Reshaping a minibinder against bacterial ribosomal protein uL5

The starting design is a 66-residue, three-helix minibinder that lays its first helix across the strands and an adjoining loop of uL5, a protein of the bacterial large ribosomal subunit. All structures and outcomes here come from comparing computed predictions, and none is measured.

Target sequence: MSKNASDVVKKSRLEELYVNKLRPELQKNLNLSNIMEVPKLDKIVINVGVKEAVADSRILNTVIQTIDSIAGQKSVKTLAKKSIAGFKIREDMPIGVRVTLRRKKMYDFLDKLINIALPKVRDFQGVPTKFDGRGNYNLGIKEWIIFPEVDSNIEKTFGLNITICMTGGSNANSYELLKVFGMPFKRN

Starting design: DLEEEMQRLAIYIIYIIEENGDVDEAYRFLRRLRRLMDASKSDNPDEEKAYEELEEEAEKMYEEQQ

The two are predicted to dock like this:
Amino acid sequence: MSKNASDVVKKSRLEELYVNKLRPELQKNLNLSNIMEVPKLDKIVINVGVKEAVADSRILNTVIQTIDSIAGQKSVKTLAKKSIAGFKIREDMPIGVRVTLRRKKMYDFLDKLINIALPKVRDFQGVPTKFDGRGNYNLGIKEWIIFPEVDSNIEKTFGLNITICMTGGSNANSYELLKVFGMPFKRN
Amino acid sequence: DLEEEMQRLAIYIIYIIEENGDVDEAYRFLRRLRRLMDASKSDNPDEEKAYEELEEEAEKMYEEQQ
């Protein structure tokens, strides 16, 4: 028999894995009586600082296009909120690029990050366990070339700052969530 | 161009502060900026004041993330 008509919308591999397997496993591992208490992914924010844009606006457009490809959706410019006269910085000067991923695109990105991009990091020894005290995880990627969407012809490489926002309200819960998704945390 | 590089460093520090990024990186860029300011020998009070503002913002950020 063919698939059910109600399954027309394709879910991410990680979303299906979470619902069917990881959520019950986490409930047991964290000793949670209510499945609604189990931590889950909320959103992923990708940020890039583009200090070079002050001299060449074409670089900003290149970064925007590249981040759009990595994320699978349109990104937005980030602009300076204040002027700082001592260094000739004006309000509304472009300083970076940001995109926020939710739902399917969020899970697809996380899958790509863990299983494709991170293994390409030079001398990879794991990611740090730095959380923000509210259960959100921050990860810096030095060279965006580890993502397959990045054109090898682009001469300049940029770093990404990736923020994974999760429910659950604690660093310990968020750590366990990312661990079961396969996040390669450093030992120690 | 020393002045241009100082501007680029300051922009990146502002980016970190405004996007609530990695405070350790903000301090690293502040140290680089200080080195360039010292190398320029300009003794520019506007640059010193701006540097102090950036340093204060990074410190607030550090305290909030503790």

On the binder's first helix, Tyr15 lies along target residues Asn47 to Gly49, while Ile11 and Ile14 meet a hydrophobic patch around target Ile89. Binder Gln7 and Glu18 hydrogen-bond to the loop's backbone, and Glu19 pairs with target Arg98. The target's Phe87 nestles among side chains from all three binder helices. Each candidate below is made from the best design so far, called the working design, and every replacement is in the binder.

1. Methionine in place of Glu18, serine in place of Glu19, lysine in place of Gly21 and alanine in place of Glu47 are together predicted to reduce affinity relative to the starting design. Met18 still touches target Lys81 but loses the hydrogen bond to its backbone. Ser19 bonds to target Asn47 but gives up the salt bridge with Arg98. These polar losses plausibly outweigh the gains, though no replacement is tested alone.

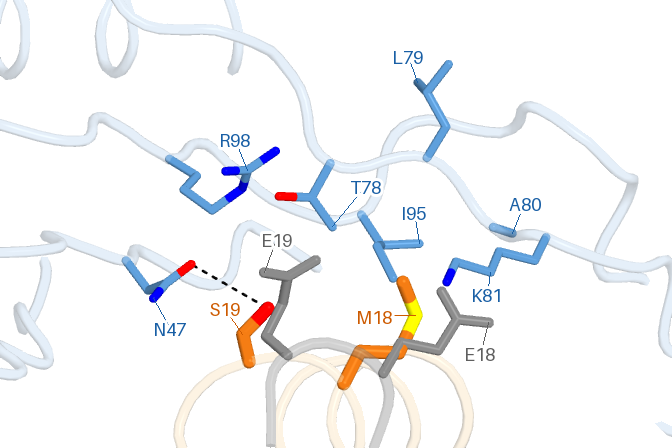
Methionine and serine in place of Glu18 and Glu19 near target Asn47, Lys81 and Arg98, with old side chains gray, new ones orange and target residues blue. The close-ups each come from a single predicted structure, whose polar contacts are dashed; the text counts only contacts that most of the models share.

2. With leucine in place of Glu4, valine in place of Arg8, leucine in place of Ala10 and valine in place of Glu18, binding is expected to fall sharply. No reliable pose emerges, so only the old contacts offer clues. Ala10 sits against target Phe87, where leucine may not fit, and a valine side chain cannot reproduce Glu18's hydrogen bond.

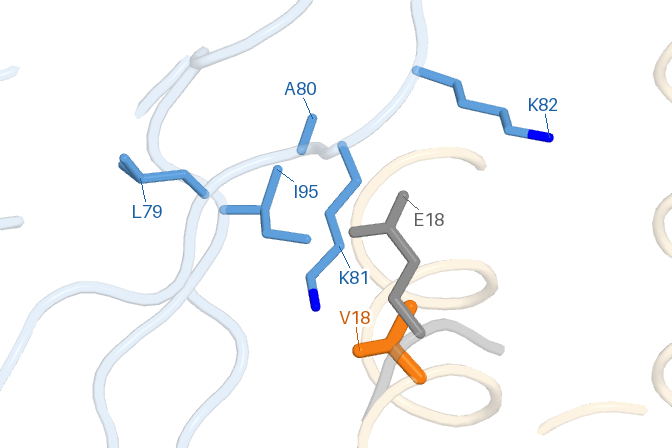
Valine in place of Glu18, near target Ala80, Lys81 and Lys82.

3. Think of phenylalanine in place of Gln7 as a large downgrade to predicted binding. Glutamine hydrogen-bonds to the backbone of target Phe87 and Lys88, and the variant cannot be placed with confidence. A rigid, nonpolar ring probably suits this spot poorly because it offers those backbone groups no partner.

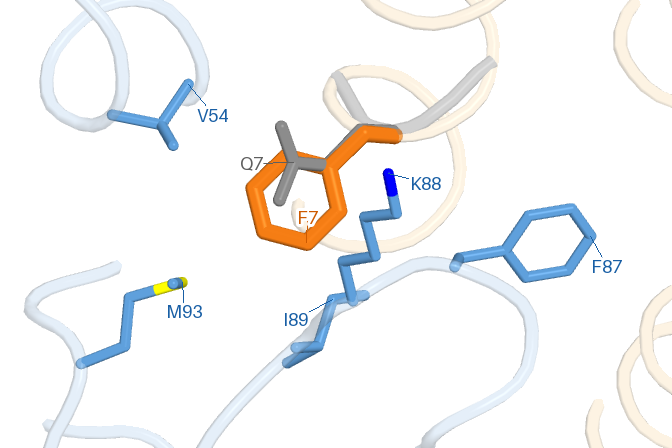
Phenylalanine in place of Gln7, overlaid on the earlier pose near target Val54, Phe87 and Lys88.

4. Swapped into the working design, valine in place of Ile14 boosts modelled binding. Isoleucine rests against target Ile84 and Ile89, whereas valine, one carbon smaller, only grazes them and Ile95. Lighter contact does not itself explain a gain, but less bulk may let the helix settle more comfortably. Val14 is carried forward.

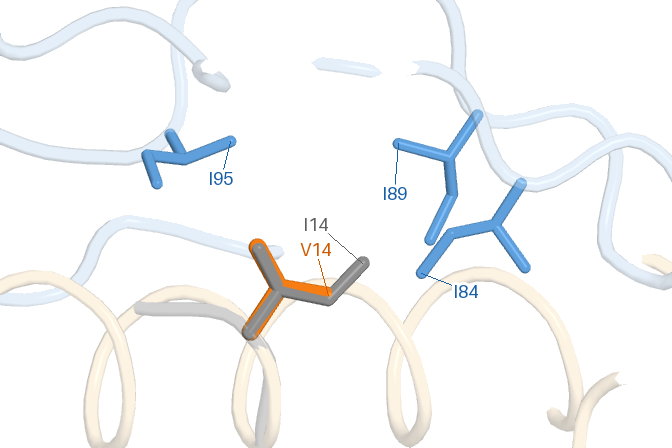
Valine in place of Ile14, near target Ile84, Ile89 and Ile95.

5. Given histidine in place of Glu3, arginine in place of Glu4, methionine in place of Leu33 and leucine in place of Tyr51, the model expects diminished binding. Met33 and Leu51 both contact target Phe87, but Glu3's salt bridge with target Lys88 disappears, and neither His3 nor Arg4 finds a lasting partner. Removing acidic residues near a lysine-rich surface may contribute, as may contacts lost farther along the first helix.

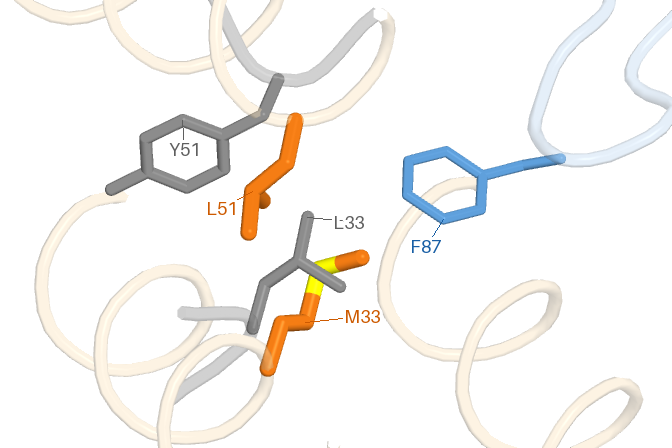
Methionine and leucine in place of Leu33 and Tyr51, near target Phe87.

6. Valine in place of Arg8 with lysine in place of Tyr15 is predicted to reduce affinity greatly. Val8 keeps target Lys51 but no longer reaches Val54. Lys15 bonds to target Asn47, yet loses tyrosine's packing and backbone hydrogen bonds at Val48 and Gly49. Losing that grip on the strand is the likelier cause, although the pair is not separated.

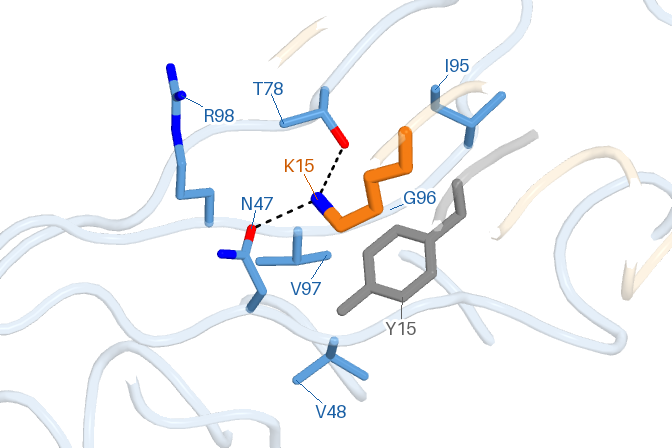
Lysine in place of Tyr15, near target Asn47, Val48 and Ile95.

7. Once tryptophan in place of Val14 and aspartate in place of Glu18 are introduced, binding is expected to drop steeply. There is no dependable pose to inspect. Tryptophan may overfill the space beside target Ile84 and Ile89, consistent with the earlier preference for valine, and aspartate may be too short to reach the backbone of target Lys81.

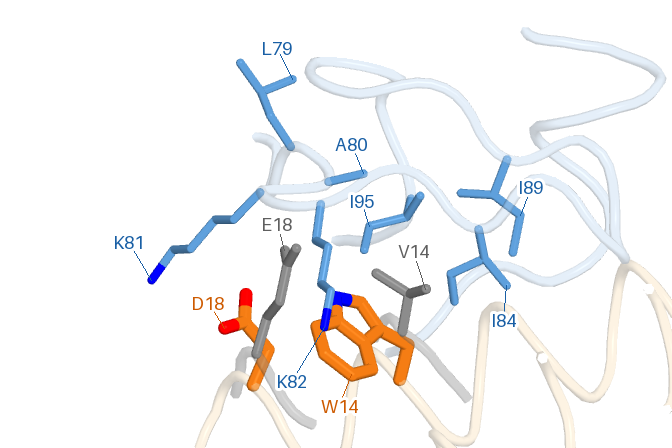
Tryptophan and aspartate in place of Val14 and Glu18, near target Lys81, Ile84 and Ile89.

8. Think of valine in place of Ile11 plus glycine in place of Ala50 as a predicted upgrade. Val11 lets go of target Met93 but retains Lys51, Val54, Ile89 and Ile95, while Gly50 only brushes the Phe87 that alanine pressed against. Elsewhere, binder Gln7 reaches target Val54 and binder Tyr15 gains a hydrogen bond to target Asn47, which suggests that trimming allows a small reseating. Both replacements join the working design.

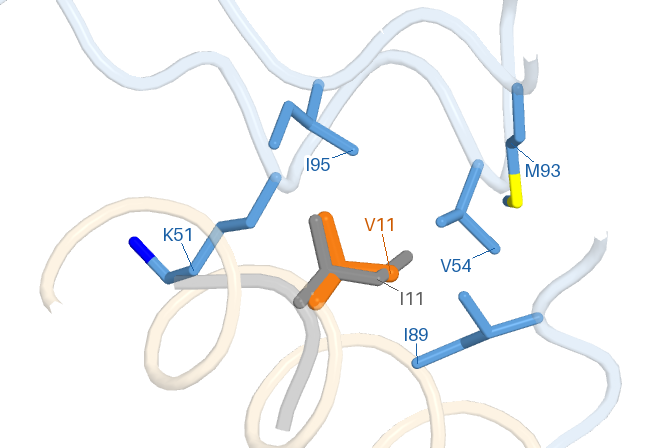
Valine in place of Ile11, near target Val54, Ile89, Met93 and Ile95.

9. Swapped in together, methionine in place of Glu18, histidine in place of Glu19, glycine in place of Met37 and phenylalanine in place of Tyr51 severely impair computed binding. The pose becomes uncertain. The glutamates that bonded to target Lys81 and Arg98 are gone, and glycine removes a side chain from beside target Phe87 while possibly loosening the second helix. Any of these could matter.

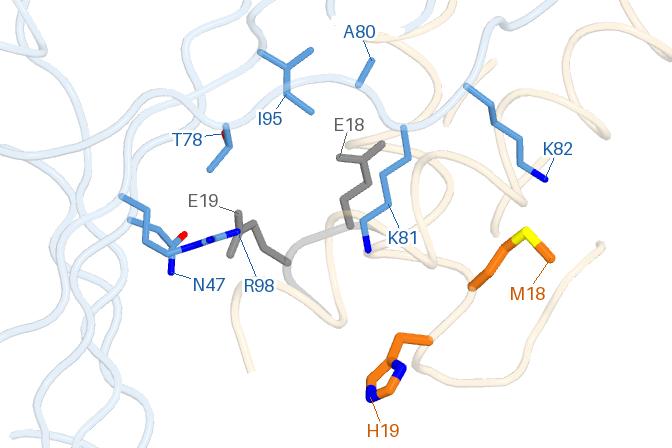
Methionine and histidine in place of Glu18 and Glu19, overlaid on the earlier pose near target Asn47, Lys81 and Arg98.

10. Given phenylalanine in place of Ala10, the model expects much weaker binding. Alanine's methyl group lies directly against target Phe87. No trustworthy pose is available for the variant, but a second ring would probably occupy the space that the target's own ring needs. This also fits the result for the candidate carrying Leu10.

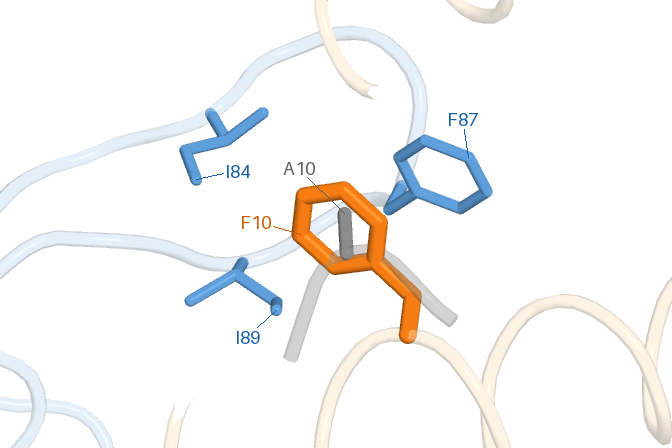
Phenylalanine in place of Ala10, near target Ile84, Phe87 and Ile89.

11. Lysine in place of Glu4, phenylalanine in place of Gln7, isoleucine in place of Leu33 and arginine in place of Lys49 are predicted to cut affinity heavily. In the working design, Leu33 touches target Phe87 and Lys49 touches target Ala85, but the new contacts are unresolved. Phe7 was already damaging alone, so it is the leading suspect, and little can be inferred about its companions.

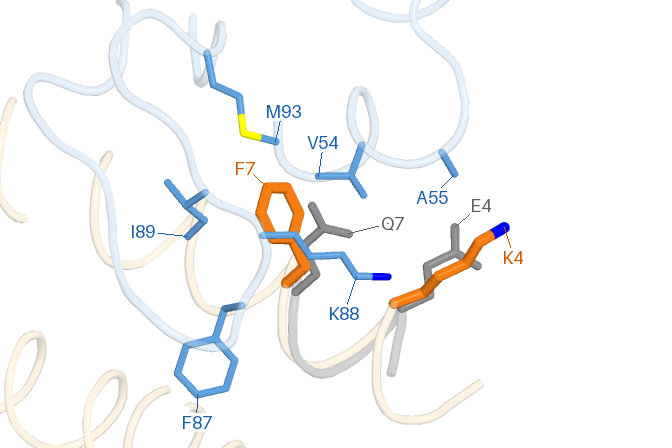
Lysine and phenylalanine in place of Glu4 and Gln7, overlaid on the earlier pose near target Val54, Ala55 and Lys88.

12. With tyrosine in place of Asp46, binding is expected to fall far below that of the working design. Aspartate only skims target Ala85 and Gly86, and the variant has no reliable placement, so the contacts do not explain so large a loss. Tyrosine might crowd the target loop or disturb the binder's third helix.

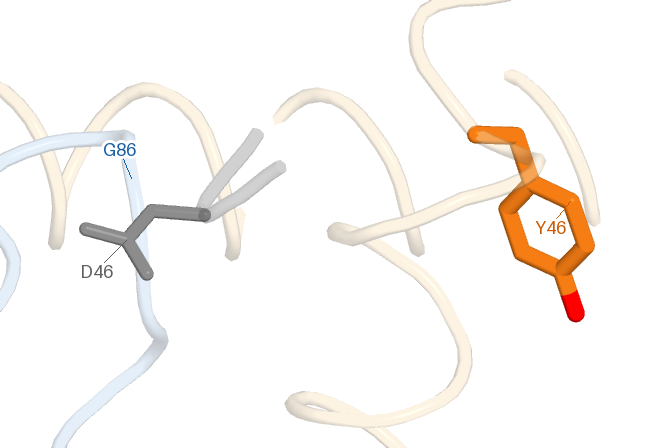
Tyrosine in place of Asp46, overlaid on the earlier pose near target Gly86.

13. Think of histidine in place of Gln7 with threonine in place of Glu57 as a downgrade to modelled binding. His7 bonds to the backbone of target Phe87 instead of Lys88 and loses Val54, while Thr57 forfeits a salt bridge with target Lys82. Binder Tyr15 also loses its hydrogen bonds to target Asn47 and Gly49. Either replacement could be responsible.

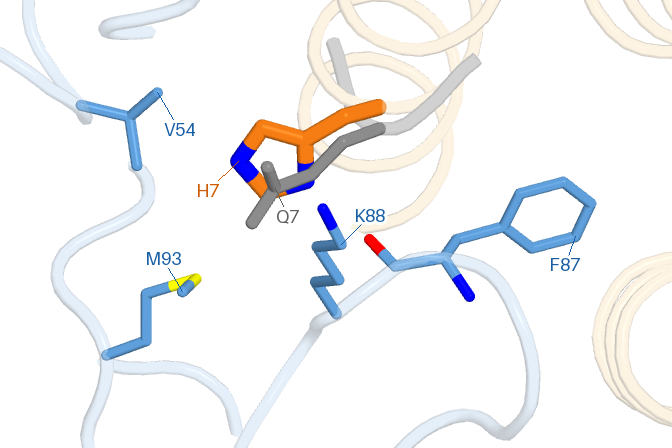
Histidine in place of Gln7, near target Val54, Phe87 and Lys88.

14. Swapped into the working design, methionine in place of Arg8, glutamate in place of Tyr12, glutamine in place of Glu47 and leucine in place of Met61 boost predicted binding. Glu12 forms a salt bridge with target Lys51, and Met8 keeps arginine's contacts with Lys51 and Val54 without the positive charge. Gln47 adds a hydrogen bond to the backbone of target Gly86, while Leu61 makes no consistent target contact. Better charge matching and the new bond plausibly outweigh losing binder Glu3's salt bridge with target Lys88, but the credit belongs to the group. All four are kept.

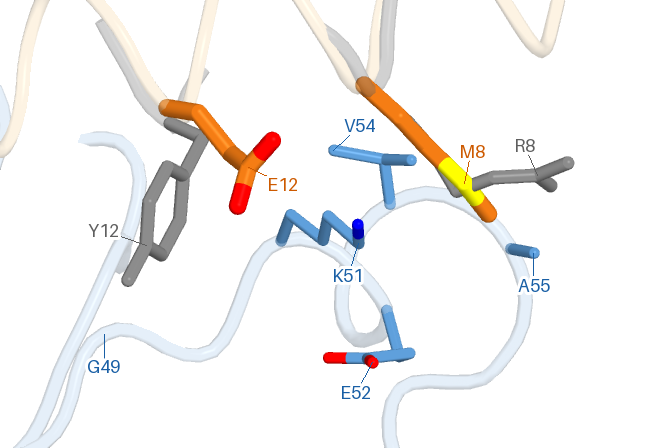
Methionine and glutamate in place of Arg8 and Tyr12, near target Gly49, Lys51 and Val54.

15. Given arginine in place of Gln7 and glutamine in place of Glu18, the model expects essentially unaltered binding. Arg7 hydrogen-bonds to the backbone of target Phe87 and Lys88, and Gln18 to that of target Leu79 and Lys81. Some packing is lost elsewhere, including binder Leu54 against target Phe87, which may offset the gains. Backbone bonding seems more important than a particular charge at these positions, though opposing effects could be cancelling. The working design stays as it is.

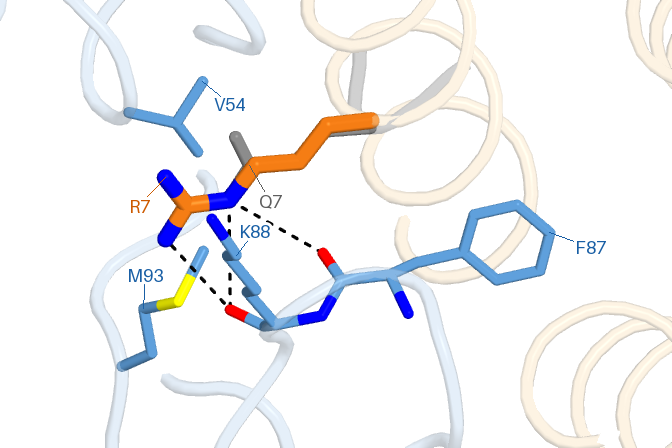
Arginine in place of Gln7, near target Val54, Phe87 and Lys88.

The best design overall is candidate 14: DLEEEMQMLAVEIVYIIEENGDVDEAYRFLRRLRRLMDASKSDNPDQEKGYEELEEEAEKLYEEQQ

It differs from the start by Met8, Val11, Glu12, Val14, Gln47, Gly50 and Leu61. It is predicted to bind far better than the starting design, and its interface is modelled with confidence.

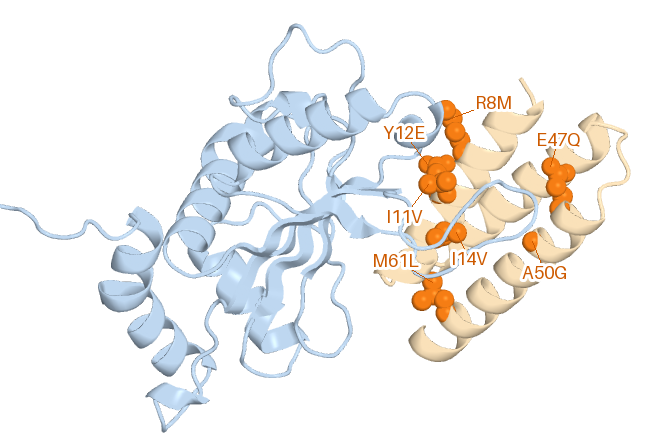
The final complex, with the target pale blue, the binder pale orange and side chains that differ from the start as orange spheres.

For this target, the predictions favor a binder that leaves room for target Phe87, with a small Ala10 surrounded by hydrophobic Met6, Leu33, Met37 and Leu54. Facing the target's isoleucines, they favor compact valine at binder position 14 and, alongside Gly50, at position 11. Binder Tyr15 appears to anchor the strand around target Val48, while binder positions 7 and 18 suit long, flexible polar side chains that can bond to the loop's backbone.

Around that core, the favored design pairs Glu12, Glu19 and Glu57 with target Lys51, Arg98 and Lys82, respectively. It also sets neutral Met8 beside target Lys51 and Gln47 against target Gly86, although none of these is tested alone. The predictions argue most directly against phenylalanine at binder positions 7 and 10 and tyrosine at 46. More tentatively, they discourage bulk at 14, replacing Tyr15, and nonpolar or shortened side chains at 18.